Editing a minibinder against a STAS domain-containing protein

The target is a STAS domain-containing protein from Paracoccaceae.

Target sequence: MPLSCWNERGTGELPSDHLFHGGRMTTLALAPRLDLMHAEHACTEIRACAGQDLVLDAGRVTHLGALGLQILLAAARSWRDAGLALTISPRSTAFDDALVLFGLPLAALQSEGVA

Starting binder sequence: SSREELLEEIRANASYSLVEKFGFSLDNVVKFGKDLAEFIEENRDSPDLREKVVDFTRRYAAEKAQ

Predicted complex (target, then binder):
């Protein structure tokens, strides 16, 4: 509800501390290509979600390269250090095939958070 | 090609090591990826590229550690 979420002065969007209306959990869709050009943008978007549980939607990912992998590993570490959950769901076949190629379990790219 | 697949594997292993063994943050990881890409390009024909990348990653983490 981005345009319907007003402060009391009637502006169209809430302050920058919200990416999505909904509070405790945010979902961020990853770009289809996570190469050098797109992975850096994805990093910026992930950083903007800091401080909340995060779901990364990897359903559209057609290519996960080493730089994209690097960013996801670092994100999972950051969320783990903060005690917040980071989940990658859903995932494309290309995403899962890349994990097989790199020899990494999905858990390396996720954080369970602290209950 | 199989050569490019090998180079991607080397990058992925270095990225895993930097983050998981050396604890690099999201703040600096993109810079590492760019610097590593330049290093690999400069050394792509080296017969000991994997060893050079391991050494590069260790030295990078040591220079950037807080």
């Amino acid at each position: 509800m981005p345009l319907s979420c007003w402060n009391e002065r009637g502006t169209g969007e809430l302050p920058s501390d919200h990416l999505f209306h909904g509070g405790r959990m945010t979902t961020l869709a990853l770009a289809p290509r996570l190469d050098l050009m797109h992975a850096e943008h994805a990093c910026t978007e992930i950083r903007a979600c800091a401080g909340q549980d995060l779901v990364l939607d990897a359903g559209r990912v057609t290519h996960l390269g080493a730089l994209g992998l690097q960013i996801l590993l670092a994100a999972a570490r950051s969320w783990r250090d903060a005690g917040l959950a980071l989940t990658i769901s859903p995932r494309s076949t290309a995403f899962d095939d890349a994990l097989v190629l790199f020899g990494l379990p999905l858990a390396a790219l996720q954080s369970e958070g602290v209950a | 090609s199989s050569r490019e697949e090998l180079l991607e594997e080397i990058r992925a292993n270095a990225s895993y090591s930097l983050v998981e063994k050396f604890g690099f943050s999201l703040d600096n990881v993109v810079k590492f990826g760019k610097d590593l890409a330049e290093f690999i390009e400069e050394n792509r024909d080296s017969p000991d590229l994997r060893e050079k990348v391991v050494d590069f990653t260790r030295r990078y983490a040591a220079e950037k550690a807080q």

All the structures and outcomes here come from computation, and none has been measured in an experiment.

What does V30L, in the binder's second helix, do in the opening round? Predicted binding is essentially unchanged. Valine rests against the target's E40, C43 and I71, and the longer leucine also reaches A39 and L67. The wider contact brings no clear gain, so the starting design remains the baseline.

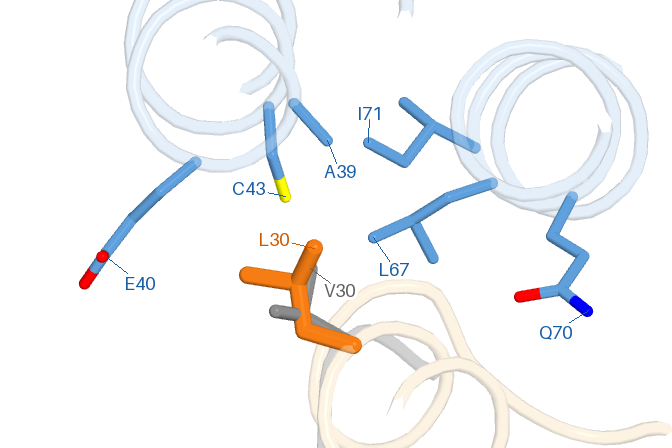
V30L with target residues A39, E40, C43, L67, Q70 and I71; in the close-ups, the old side chain is gray, the new one orange and the target's residues blue. Only one of the repeated predictions is pictured each time, with dashes for its possible hydrogen bonds; the description keeps to bonds found in a majority of the models.

How does D27N fare in the loop between the binder's first and second helices? It is computed to be neutral. Aspartate forms a salt bridge with the target's R47, while uncharged asparagine makes a hydrogen bond to it. A polar partner seems to be enough here, and the baseline keeps D27.

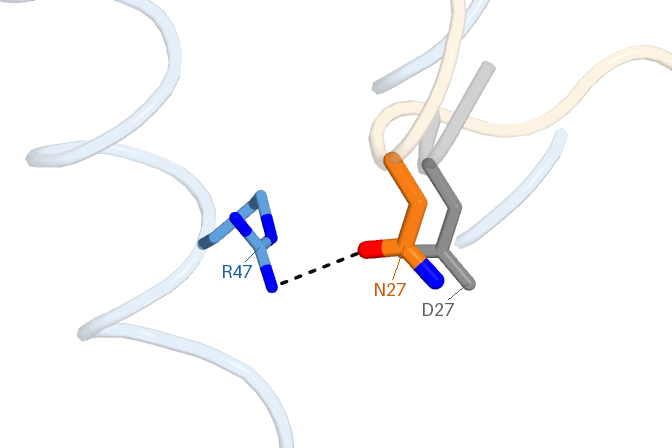
D27N beside the target's R47.

What happens with R11S, in the binder's first helix? The design is predicted to bind better. Arginine lay against the target's A66, whereas serine hydrogen-bonds to Q70, and binder E20 gains a backbone hydrogen bond to target R77. Removing a long, flexible side chain may let the helix settle more closely. R11S joins the baseline.

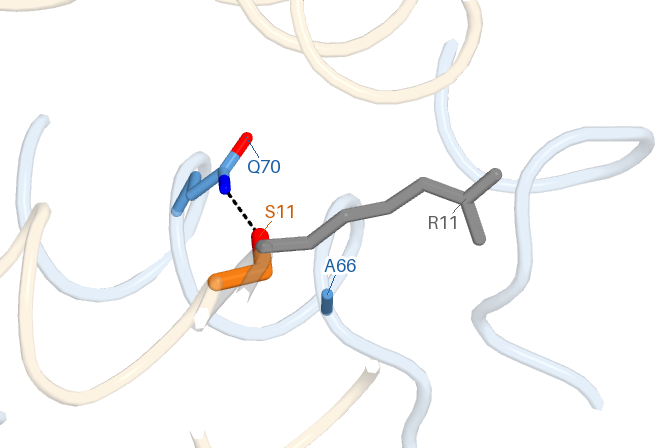
R11S with the target's A66 and Q70.

What comes of E8A, one turn earlier? Predicted binding is much stronger. Glutamate gives up a hydrogen bond to the backbone of target A66, and alanine nestles against target L101 and F102. Binder E4 now meets L101 and binder V19 meets R77, though Y16 eases away from target L73 and L104. A small nonpolar group probably suits this greasy patch better than a charge does. E8A is kept.

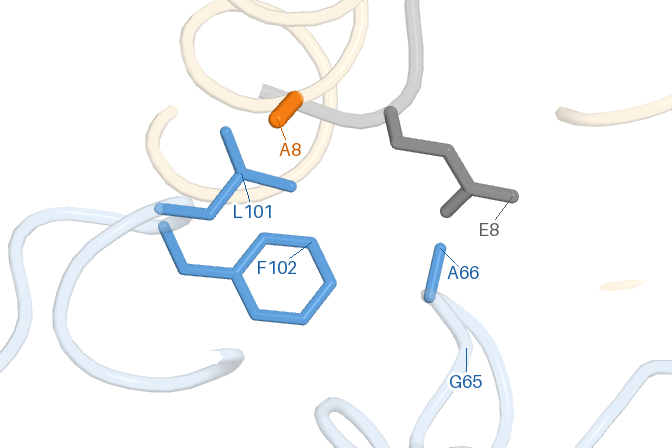
E8A with target residues G65, A66, L101 and F102.

How do E4F and S15F, both in the first helix, work together? The pair is computed to be highly unfavorable. Binder E4 had touched target L101, and S15 had leaned on and hydrogen-bonded to target Q70. With the phenylalanines, the binder cannot be placed reliably, so there are no new contacts to read. A ring at position 15 could crowd Q70, but neither edit is tested alone. Both are dropped.

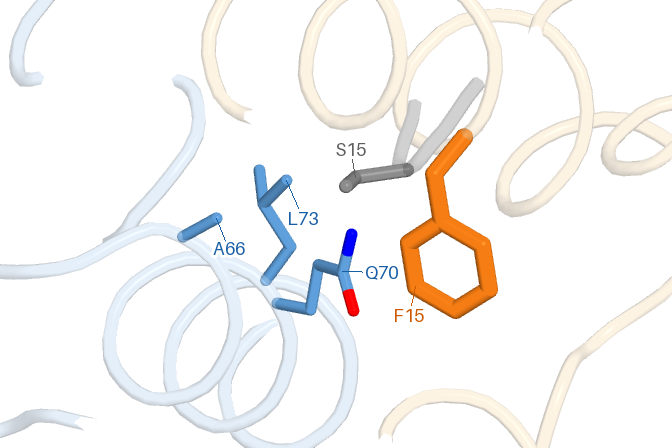
S15F with the target's A66, Q70 and L73.

What about V30L with K34R, a turn further along the second helix? This design is predicted to bind worse. Leucine again adds target A39 and L67, and arginine reproduces lysine's contact with target L36 and salt bridge to E40. Binder G33 even gains a backbone hydrogen bond to target Q70. These contacts do not explain the decline, and the baseline stands.

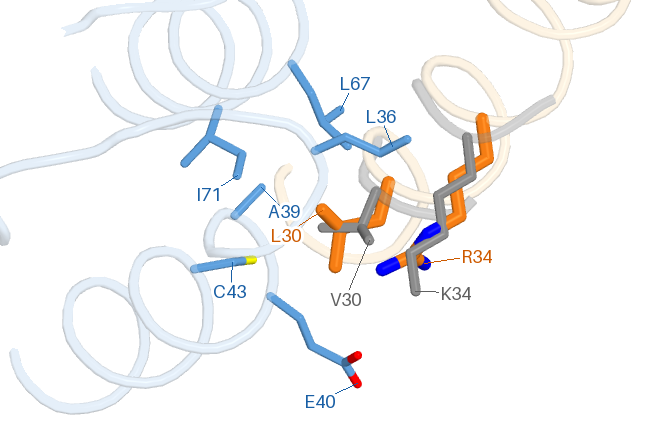
V30L and K34R with target residues L36, A39, E40, C43, L67 and I71.

What does the charge reversal E9K do in the first helix? Predicted binding stays about level. Glutamate had no lasting contact with the target, while lysine hydrogen-bonds to the backbone of its V100 and L101. Such exposed bonds may be worth little more than the bonds to water they replace. The edit is not carried forward.

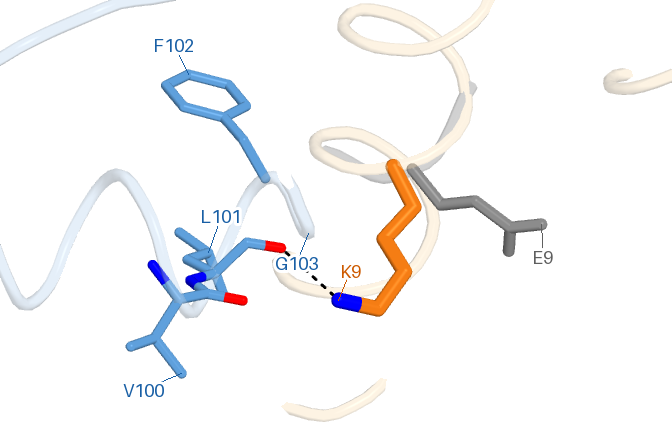
E9K with target residues V100, L101, F102 and G103.

How does a round combining A8L, Y16I and F24Y turn out? Predicted binding is much weaker. Leucine meets the same target L101 and F102 as alanine, but binder E4 loses L101. Isoleucine sits more firmly on target L73 and L104 than tyrosine did, and loop position 24 only grazes target A74 with either ring. The bulkier leucine may prop the helix away, although the edits cannot be separated. None is kept.

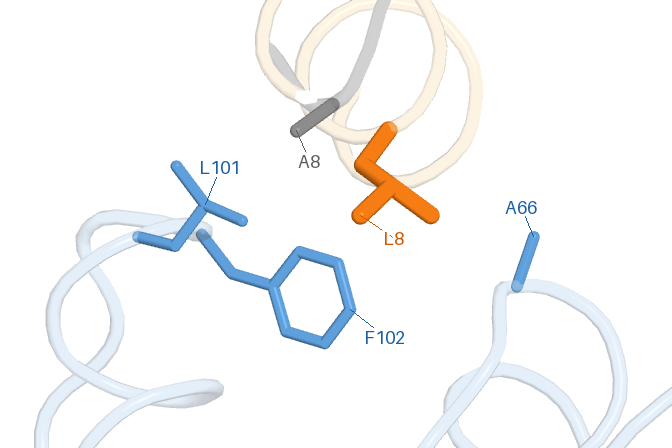
A8L with the target's A66, L101 and F102.

What follows from V19I and F22Y, near the end of the first helix? Together they are computed to be favorable. Isoleucine retains valine's contacts with target L73, A74 and R77, including the backbone hydrogen bond to R77. Position 22 has no regular target contact before or after. Isoleucine may fill its space more fully, or tyrosine may help the binder's own fold, but the contacts do not settle it. Both enter the baseline.

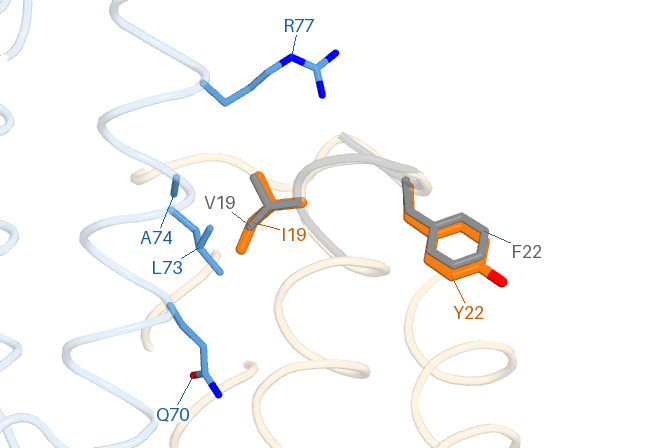
V19I and F22Y with target residues Q70, L73, A74 and R77.

What is the effect of A12L, in the middle of that helix? The binder is predicted to bind far worse. Alanine fits against target F102 and L104, while leucine keeps F102 and trades L104 for L69. Binder Y16 gains target L73, but E4 and A8 lose L101, and L26 loses I71. This suggests that the larger side chain wedges the helix out of position. A12 stays.

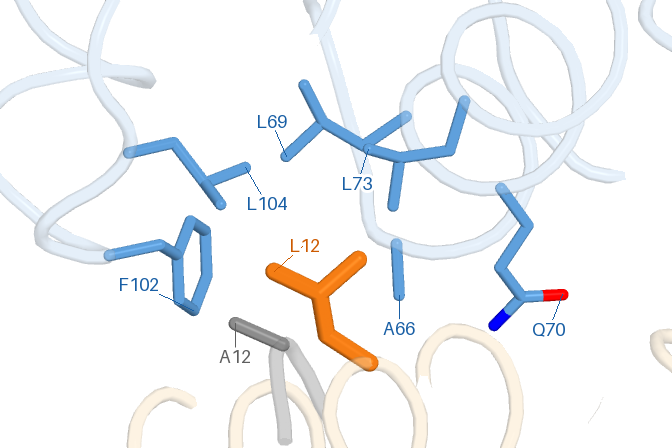
A12L with target residues A66, L69, Q70, L73, F102 and L104.

What does V30L do alone on the present baseline? Predicted binding becomes far weaker. Leucine makes the same added contacts with target A39 and L67, and binder A37 loses target L36. That loss hardly explains the size of the drop. An edit that was neutral in the starting design evidently depends on its surroundings, and it is set aside.

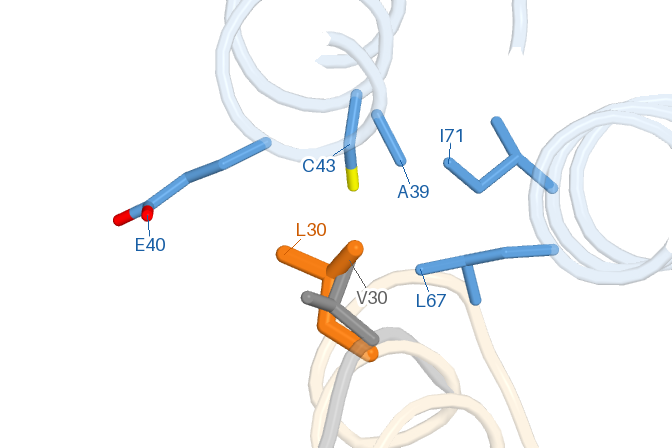
V30L with target residues A39, E40, C43, L67 and I71.

And how do E9R, V30L and K34R fare as a set? The set is predicted to bind better. Where glutamate made no steady contact, R9 hydrogen-bonds to the backbone of target V100 and L101 and lies across F102 and G103. L30 gains target A39 and L67 but leaves I71, and R34 keeps L36 without the salt bridge to E40. Binder A37 again loses L36.

Arginine's broad, flat tip offers packing that lysine at position 9 did not show, and the other two edits were unfavorable as a pair on an earlier baseline. R9 is therefore a plausible source of the gain, though it is never tested alone. All three are carried forward.

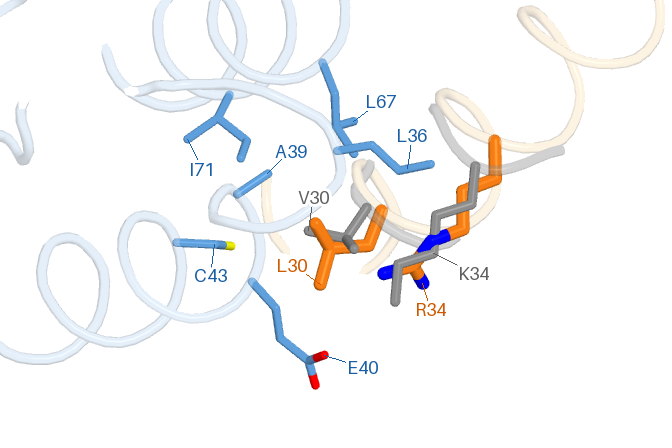
V30L and K34R with target residues L36, A39, E40, C43, L67 and I71.

What happens when S15G in the first helix, L26I in the loop and V29T in the second helix come together? The combination is computed to be unfavorable. Glycine loses serine's hydrogen bond to target Q70 and only brushes Q70 and L73. Isoleucine keeps target A74 and A75 and gains C43, but gives up leucine's packing and backbone hydrogen bond with R47. Threonine loses valine's contact with target I71. Any of these losses could matter, and the baseline is unchanged.

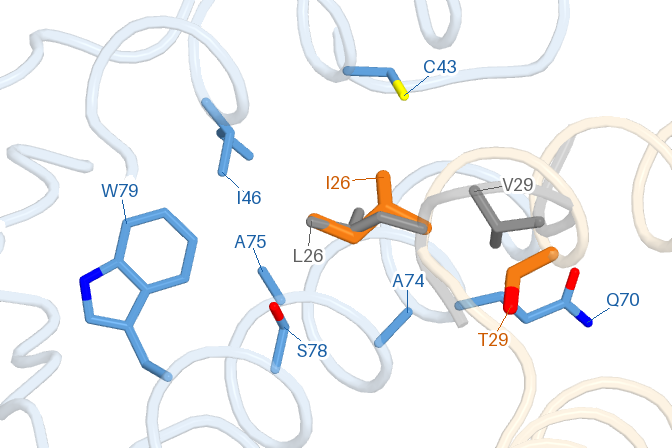
L26I and V29T with target residues C43, Q70, A74, A75 and S78.

What about just S15G and L26I? Predicted binding is weaker than the baseline's. Glycine again lacks serine's bond to target Q70. Isoleucine now touches target C43, R47, A74, A75 and S78, with the backbone hydrogen bond moving from R47 to S78. Elsewhere, binder A12 loses target L104 and binder F32 loses Q70. Glycine also tends to destabilize helices, but the cost cannot be assigned to either edit. Neither is kept.

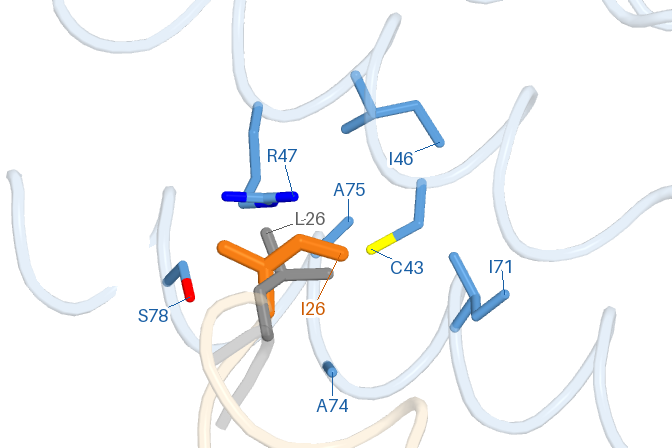
L26I with target residues C43, R47, A74, A75 and S78.

How does V29T do by itself? It is predicted to bind worse. Valine lies against target Q70, I71 and A74. Threonine, similar in shape but polar, hydrogen-bonds to Q70 and loses I71, while binder A12 and F32 again lose L104 and Q70, respectively. Nonpolar contact appears to be worth more here than added hydrogen bonding, so V29 remains.

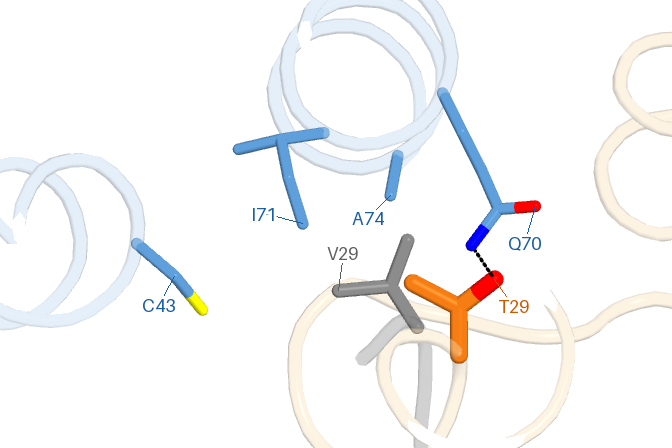
V29T with target residues C43, Q70, I71 and A74.

What results from E5S and E20A, at opposite ends of the first helix? Predicted binding falls sharply. Serine scarcely reaches target L101, which E5 rested on. Alanine preserves the backbone hydrogen bond to target R77 but cannot form E20's salt bridges with R77 and R80. Losing that charge pairing is a likely cause, though E5S may contribute. Both glutamates stay.

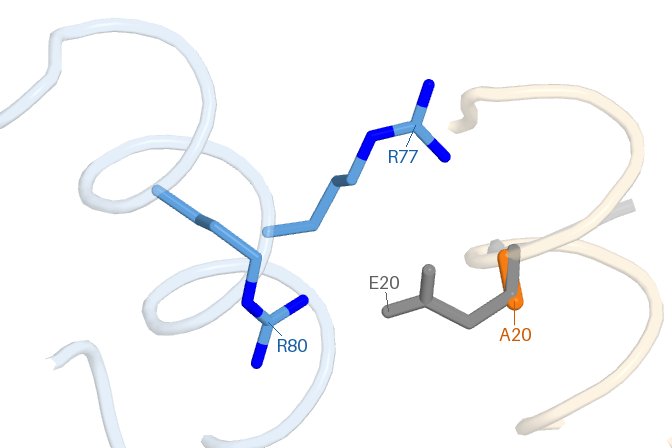
E20A with the target's R77 and R80.

How does A12L fare when paired with V29T? The pair is computed to be strongly unfavorable. Leucine adds target L69, Q70 and L73 to alanine's F102 and L104, yet binder A8 loses L101, and R9 loses its bond to the V100 backbone and its contact with G103. Threonine again lacks I71. As with A12L alone, bulk here seems to disturb the neighboring contacts, and the baseline holds.

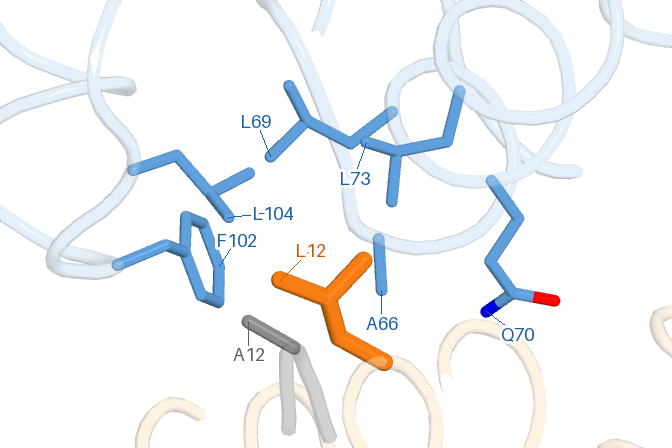
A12L with target residues A66, L69, Q70, L73, F102 and L104.

Which design comes out best overall? It is the one from round 12, carrying E8A, E9R, R11S, V19I, F22Y, V30L and K34R. It is predicted to bind far better than the starting design, with a confidently modelled interface.

Final binder sequence: SSREELLARISANASYSLIEKYGFSLDNVLKFGRDLAEFIEENRDSPDLREKVVDFTRRYAAEKAQ

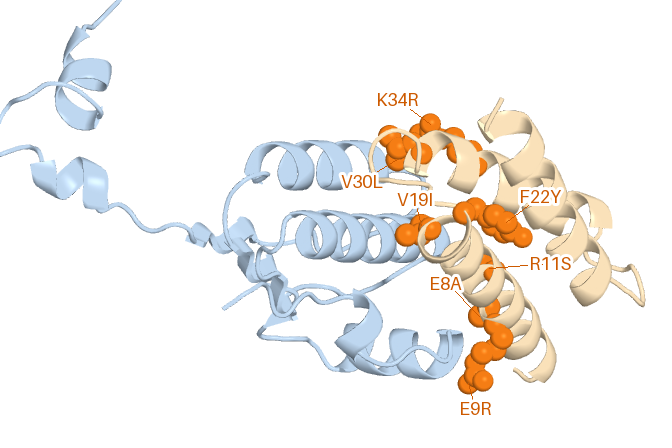
The whole final complex, with the target pale blue, the binder pale orange and the side chains that differ from the start as orange spheres.

What does this target want from a binder? The predictions favor a first helix that lies close to the target's L101, F102 and L104, with small alanines at binder positions 8 and 12 and serine rather than arginine at 11. The best design also has R9 along the target's V100 to G103, S15 bonded to Q70, nonpolar I19 on L73, A74 and R77, and acidic E20 facing R77 and R80, though these were changed only alongside other edits, apart from a neutral lysine at 9.

In the binder's loop and second helix, the predictions favor keeping L26 against target R47, A74 and A75, aspartate or asparagine at 27 for R47, and nonpolar V29 against I71. L30 and R34 appear in a favored design only together with R9. They argue against leucine at 12, threonine at 29 and, less certainly, bulk at 8, glycine or phenylalanine at 15, and trimming the glutamates at 5 and 20. Extra contacts alone do not ensure stronger predicted binding, especially when they come at the expense of their neighbors.